The target is a cytosolic protein from the bacterial family Planococcaceae, possibly a single domain of it. The binder is a nanobody, numbered sequentially along its chain.

Target sequence: MKLINWSYAKRYNIKATFDEFPHVVVLFRQIGGYYFIYSMKGLTPEHVPGRREYVQMEYLLNKELGQLDAYLRRKSR

Starting nanobody: DVQLVESGGGLVQAGGSLGLSCAASGTISRILGMGWYRQAPGKQREMVATSDSDGDTDYADSAKGRFTISRDNAKNTVYLQMNSLKPEDTAVYYCNYIEFIGGRGLKSYWGQGTQVTVSS

The site on the target spans a strand from Phe36 to Lys41, a loop from Leu43 to Gly50, and the helical residues Arg51 and Tyr54. All structures and binding outcomes here are predicted by computation, not measured. Each mutant edits the working design, meaning the best nanobody so far.

## Mutant 1: positions 52 and 106

What's the verdict on aspartate 52 to phenylalanine with leucine 106 to glycine?

Result: Strongly unfavourable, with much weaker predicted binding. The binder's Asp52, in CDR2, forms a salt bridge with target Lys41, while its Leu106, in CDR3, rests against target Met40, Leu43 and Val48. The mutant gives up both the charge and the hydrophobic side chain, and cannot be placed reliably. Either loss may be responsible.

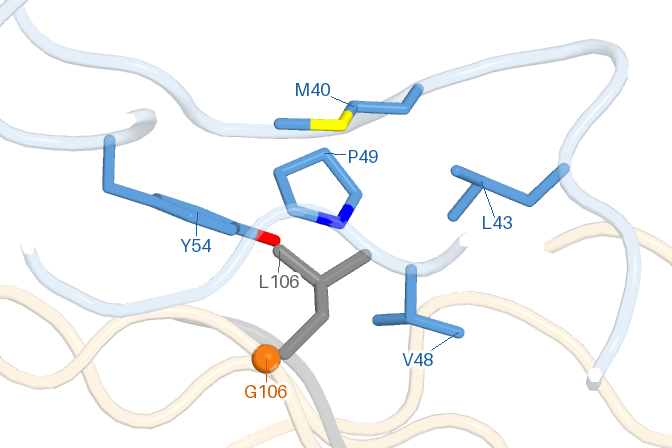
Leucine 106 to glycine near target Met40, Leu43 and Val48, with the old side chain gray, the new orange and target residues blue. Here and below, any dashes link polar atoms that lie close in one sampled model; the discussion ignores those that don't recur across predictions.

## Mutant 2: positions 98 and 106

Does isoleucine 98 to tryptophan with leucine 106 to tyrosine reduce affinity?

Result: Yes, predicted affinity falls sharply. Both original CDR3 side chains lie against target Leu43 and Val48. No convincing complex emerges with the aromatic pair, which may be too bulky for this shared patch.

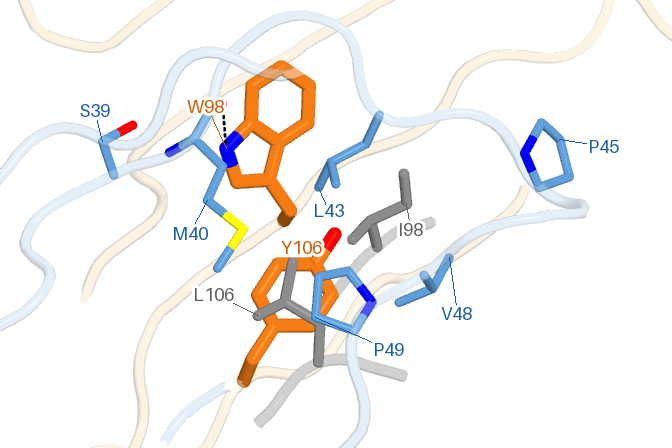
Isoleucine 98 to tryptophan and leucine 106 to tyrosine, with target Met40, Leu43, Pro45 and Val48.

## Mutant 3: position 106

Does the nanobody bind better with leucine 106 to alanine?

Result: Yes, it is predicted to bind better, and this becomes the working design. Alanine sheds leucine's hydrophobic contacts but keeps the backbone hydrogen bond to target Pro49. Meanwhile, binder Phe100 gains contact with target Tyr38, and binder Ser108 loses target Val48. A smaller side chain may let CDR3 settle more comfortably.

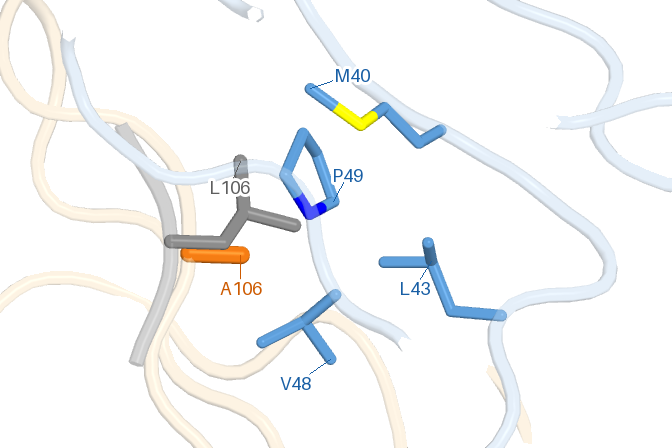
Leucine 106 to alanine, with target Met40, Leu43, Val48 and Pro49.

## Mutant 4: position 52

Does the aspartate 52 to leucine mutant outperform the working design?

Result: No, it underperforms in predicted binding. The salt bridge to target Lys41 disappears, and leucine finds no lasting contact in exchange. This isolated edit suggests that the negative charge is useful.

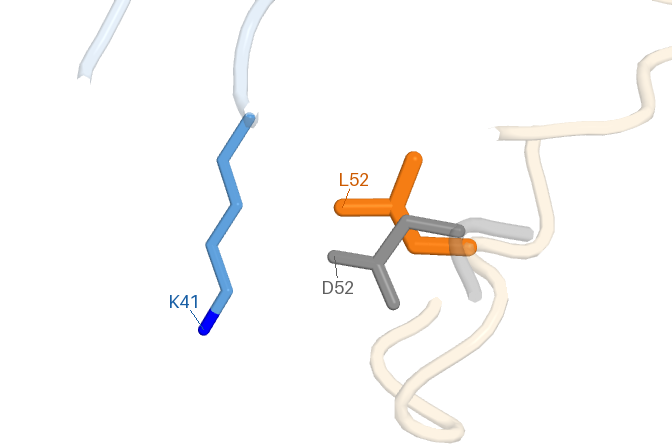
Aspartate 52 to leucine, with target Lys41.

## Mutant 5: positions 53 and 103

What's the verdict on serine 53 to arginine with glycine 103 to aspartate?

Result: Unfavourable, with weaker binding expected. In CDR2, Ser53 grazes target Ser39, whereas arginine has no stable partner. In CDR3, Asp103 presses against target Tyr54, which glycine only brushes, but binder Gly102 loses its backbone hydrogen bond to that tyrosine. Neither edit can be blamed separately.

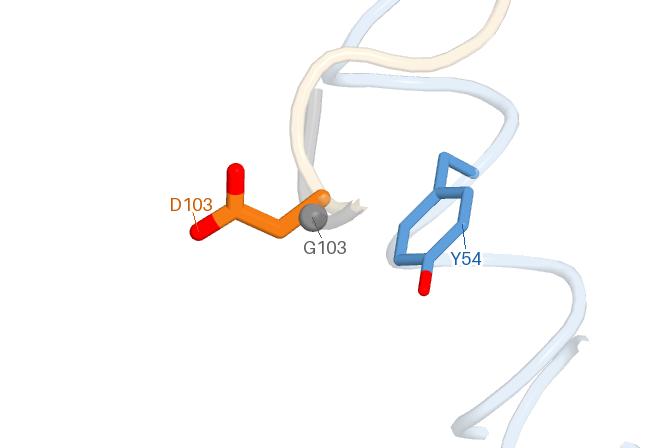
Glycine 103 to aspartate, with target Tyr54.

## Mutant 6: positions 33 and 101

Does glycine 33 to valine with isoleucine 101 to arginine reduce affinity?

Result: No, predicted affinity increases, and both edits join the working design. Neither position, in CDR1 and CDR3 respectively, holds a steady target contact before or after. Elsewhere, binder Ile98 gains target Thr44 and binder Ala106 gains target Val48, while the binder's Leu32 loses target Ser39 and its Gly102 loses the bond to target Tyr54. The benefit may come indirectly, through loop shape.

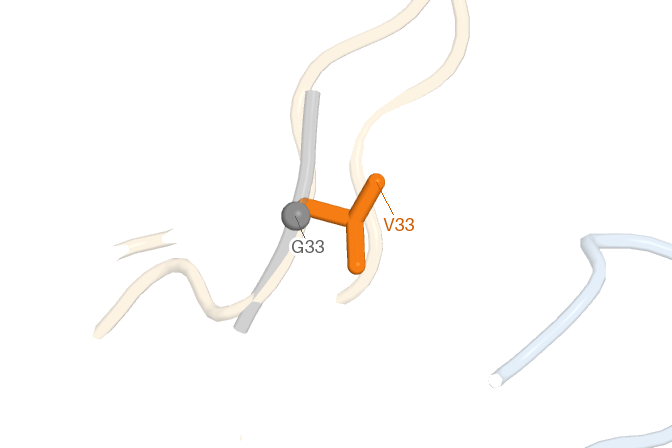
Glycine 33 to valine, with no target residue near enough to draw.

## Mutant 7: positions 103 and 105

Does the nanobody bind better with glycine 103 to asparagine and glycine 105 to alanine?

Result: No, modelled binding is worse. Asn103, like glycine, only skims target Arg51 and Tyr54, while Ala105 makes firmer contact with target Gly50 and Tyr54. The contacts don't explain the decline, though the loop may need glycine's backbone freedom at 105.

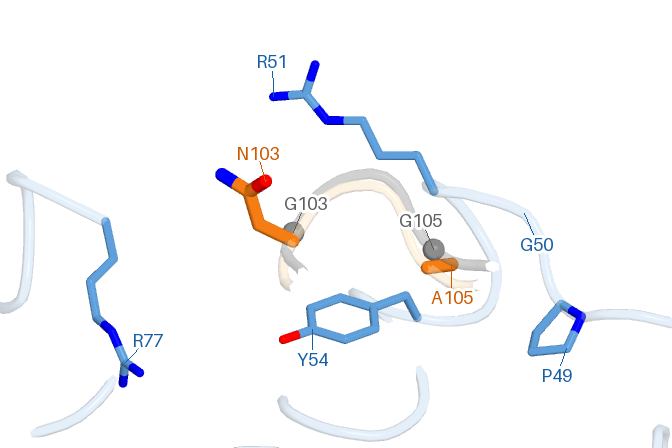
Glycine 103 to asparagine and glycine 105 to alanine, with target Pro49, Gly50, Arg51 and Tyr54.

## Mutant 8: positions 30 and 108

Does arginine 30 to glycine with serine 108 to leucine outperform the working design?

Result: No, predicted binding is far weaker. Glycine removes CDR1's hydrogen bond to the backbone of target Tyr38. In CDR3, leucine trades serine's hydrogen bond and packing at target Pro45 for contact with target Val48. The nanobody shifts, and although its Asp54 now pairs with target Arg29, its Asp54 and Asp56 both leave target Lys41. Either edit could drive the move.

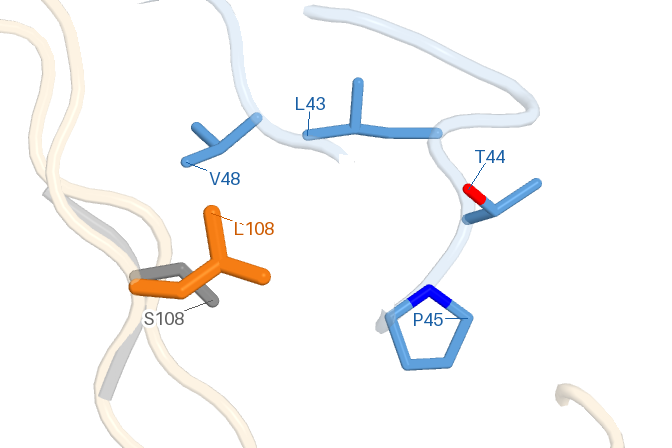
Serine 108 to leucine near target Pro45 and Val48, with the old binder overlaid on the new pose.

## Mutant 9: positions 54 and 100

What's the verdict on aspartate 54 to tryptophan with phenylalanine 100 to isoleucine?

Result: Unfavourable, as computed binding weakens. Binder Trp54 lies against target Met40 and Lys41 but cannot replace aspartate's salt bridge to that lysine. In CDR3, Ile100 keeps target Tyr54 and gains Ser39, but loses the ring's contacts with target Ile37 and Tyr38. Both exchanges plausibly carry a cost.

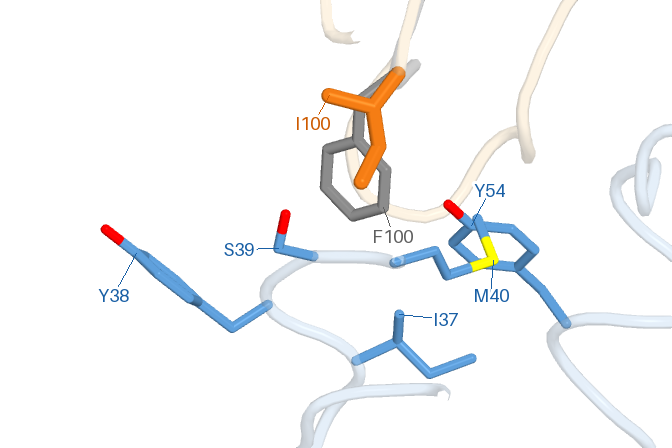
Phenylalanine 100 to isoleucine, with target Ile37, Tyr38, Ser39 and Tyr54.

## Mutant 10: positions 103 and 108

Does glycine 103 to glutamate with serine 108 to glycine reduce affinity?

Result: No, predicted affinity holds steady. Glu103 meets target Tyr54 and forms a salt bridge with target Lys75, while Gly108 gives up serine's hold on target Pro45. Gain and loss may cancel, or both may be minor. The working design stays as it is.

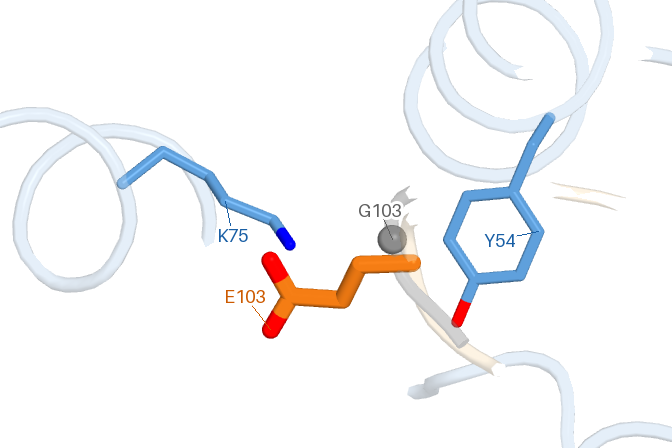
Glycine 103 to glutamate, with target Tyr54 and Lys75.

## Mutant 11: positions 100 and 108

Does the nanobody bind better with phenylalanine 100 to tyrosine and serine 108 to asparagine?

Result: No, it is predicted to bind much worse. Tyr100 adds a hydrogen bond to the backbone of target Ile37 but loses target Tyr38. Asn108 preserves serine's interactions with target Pro45. These modest changes don't account for so large a drop, although burying extra polar groups can be costly.

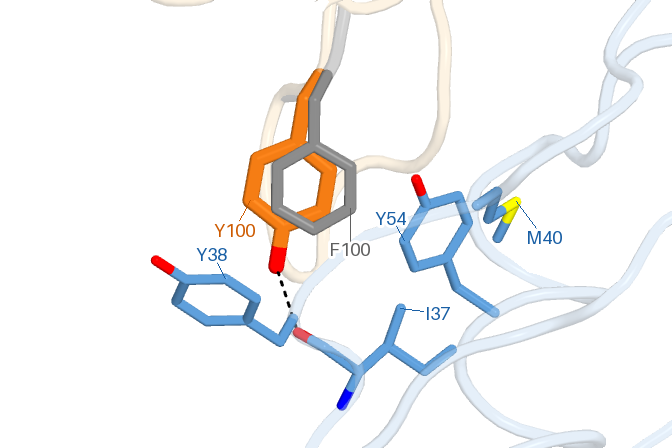
Phenylalanine 100 to tyrosine, with target Ile37, Tyr38, Met40 and Tyr54.

## Mutant 12: position 103

Does the glycine 103 to tyrosine mutant outperform the working design?

Result: No, their predicted binding is alike, and glycine stays. Either residue makes only glancing contact with target Arg51 and Tyr54, suggesting that there is room here but little reward for bulk.

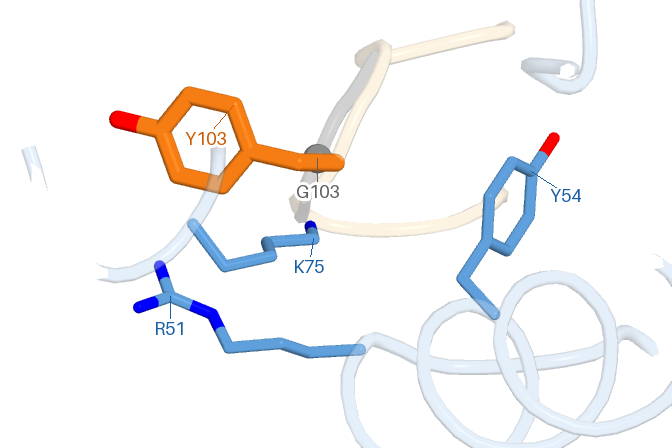
Glycine 103 to tyrosine, with target Arg51, Tyr54 and Lys75.

## Mutant 13: position 98

What's the verdict on isoleucine 98 to histidine?

Result: Strongly unfavourable, with far weaker predicted binding. Isoleucine nestles against target Leu43, Thr44, Pro45 and Val48, and histidine alone is enough to leave the binding pose uncertain. A flat, polar ring probably fits this largely hydrophobic loop poorly. Tryptophan at 98 could likewise explain mutant 2.

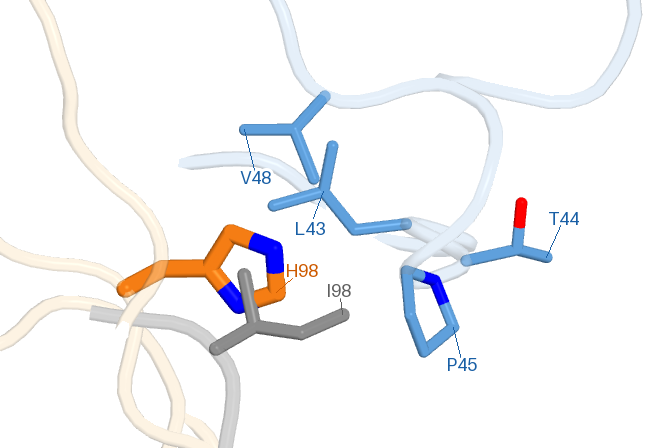
Isoleucine 98 to histidine, with target Leu43, Thr44, Pro45 and Val48.

## Mutant 14: positions 102 and 104

Does glycine 102 to glutamate with arginine 104 to glycine reduce affinity?

Result: No, modelled affinity is about the same, and neither edit is kept. Glu102 only brushes target Phe36, Ile37 and Tyr54. Gly104 retains arginine's backbone hydrogen bond to target Arg51, a bond that needs no side chain.

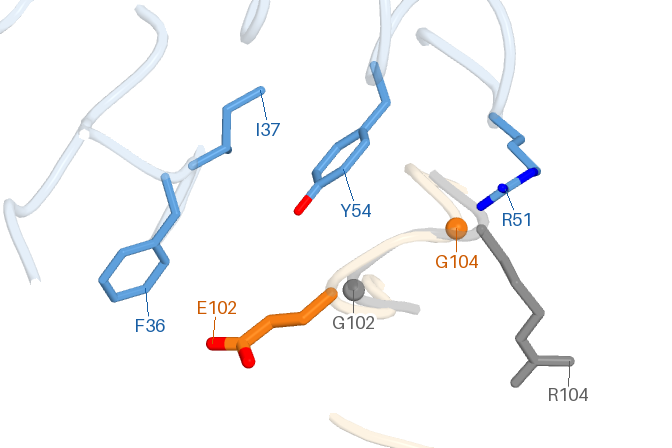
Glycine 102 to glutamate and arginine 104 to glycine, with target Phe36, Ile37, Arg51 and Tyr54.

## Mutant 15: positions 102 and 108

Does the nanobody bind better with glycine 102 to threonine and serine 108 to valine?

Result: Yes, better binding is predicted, and both edits enter the working design. Thr102 reaches target Phe36, whereas glycine only grazes target Tyr54. Val108 forfeits serine's hydrogen bond but covers target Pro45 and Val48. Binder Leu32 and Phe100 also gain target Met40, and the backbone of binder Gly103 bonds to target Tyr54. Closer nonpolar packing probably helps, though the credit cannot be divided between the edits.

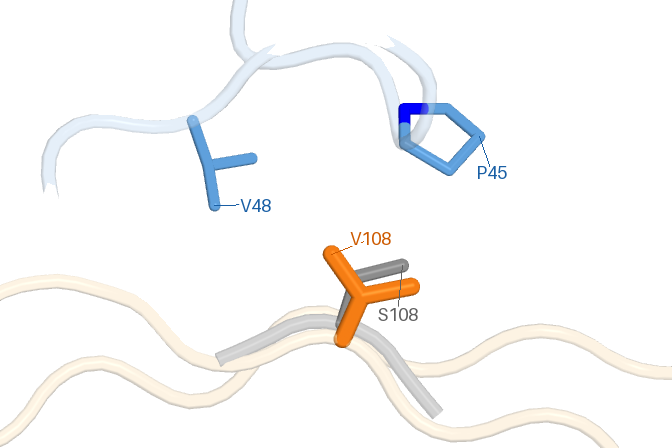
Serine 108 to valine, with target Pro45 and Val48.

## Mutant 16: position 100

Does the phenylalanine 100 to glutamine mutant outperform the working design?

Result: No, it is expected to bind more weakly. Phenylalanine spans the target strand from Ile37 to Met40, as well as target Tyr54. Glutamine hydrogen-bonds to target Tyr54 and the Tyr38 backbone but loses the packing along the strand, and binder Thr102 slips off target Phe36. Polar bonds appear to be a poor substitute for the broad hydrophobic ring.

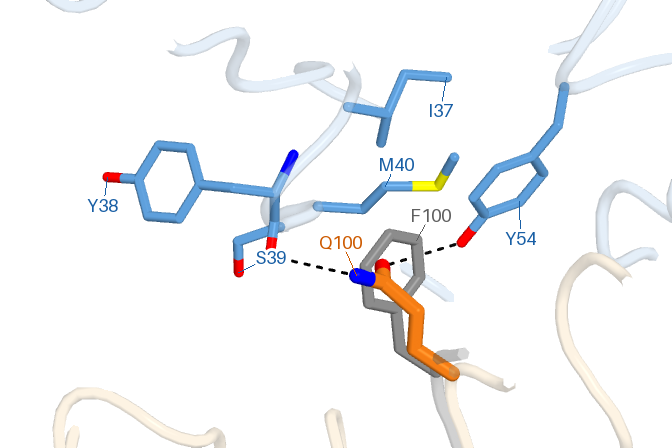
Phenylalanine 100 to glutamine, with target Ile37, Tyr38, Ser39, Met40 and Tyr54.

## What the target wants

The best design overall is mutant 15, with a confidently modelled interface and much stronger predicted binding than the start. It carries glycine 33 to valine, isoleucine 101 to arginine, glycine 102 to threonine, leucine 106 to alanine and serine 108 to valine.

Final nanobody: DVQLVESGGGLVQAGGSLGLSCAASGTISRILVMGWYRQAPGKQREMVATSDSDGDTDYADSAKGRFTISRDNAKNTVYLQMNSLKPEDTAVYYCNYIEFRTGRGAKVYWGQGTQVTVSS

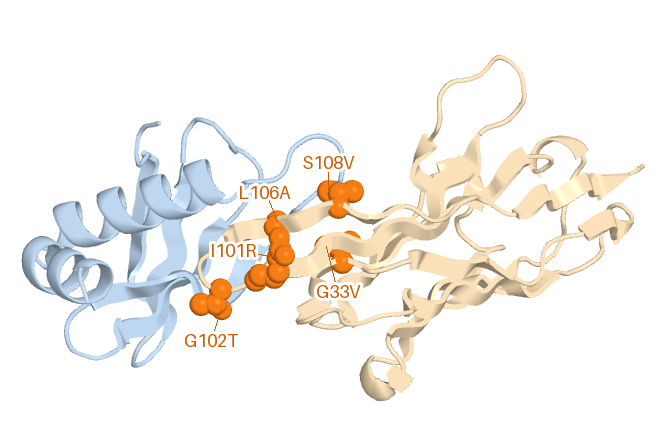
The final complex, with the target pale blue, the binder pale orange and side chains that differ from the start as orange spheres.

The predictions favour compact hydrophobic side chains against the target's Leu43 to Val48 loop: binder Ile98, Ala106 and probably Val108, alongside the unedited framework residues Tyr37 and Trp110 at target Pro45. Along the target strand, they favour phenylalanine at binder position 100, with Thr102 and Arg30 as likely supports. Target Lys41 calls for negative charge, supplied by binder Asp52, Asp54 and Asp56, with the clearest evidence for Asp52.

Binder positions 104 and 106 hold target Arg51 and Pro49 through backbone bonds, so neither seems to need a large side chain, and 103 tolerates bulk without evident benefit. The predictions argue against rings at 98, polar replacements at 100, and trading the CDR2 salt bridges for hydrophobic bulk.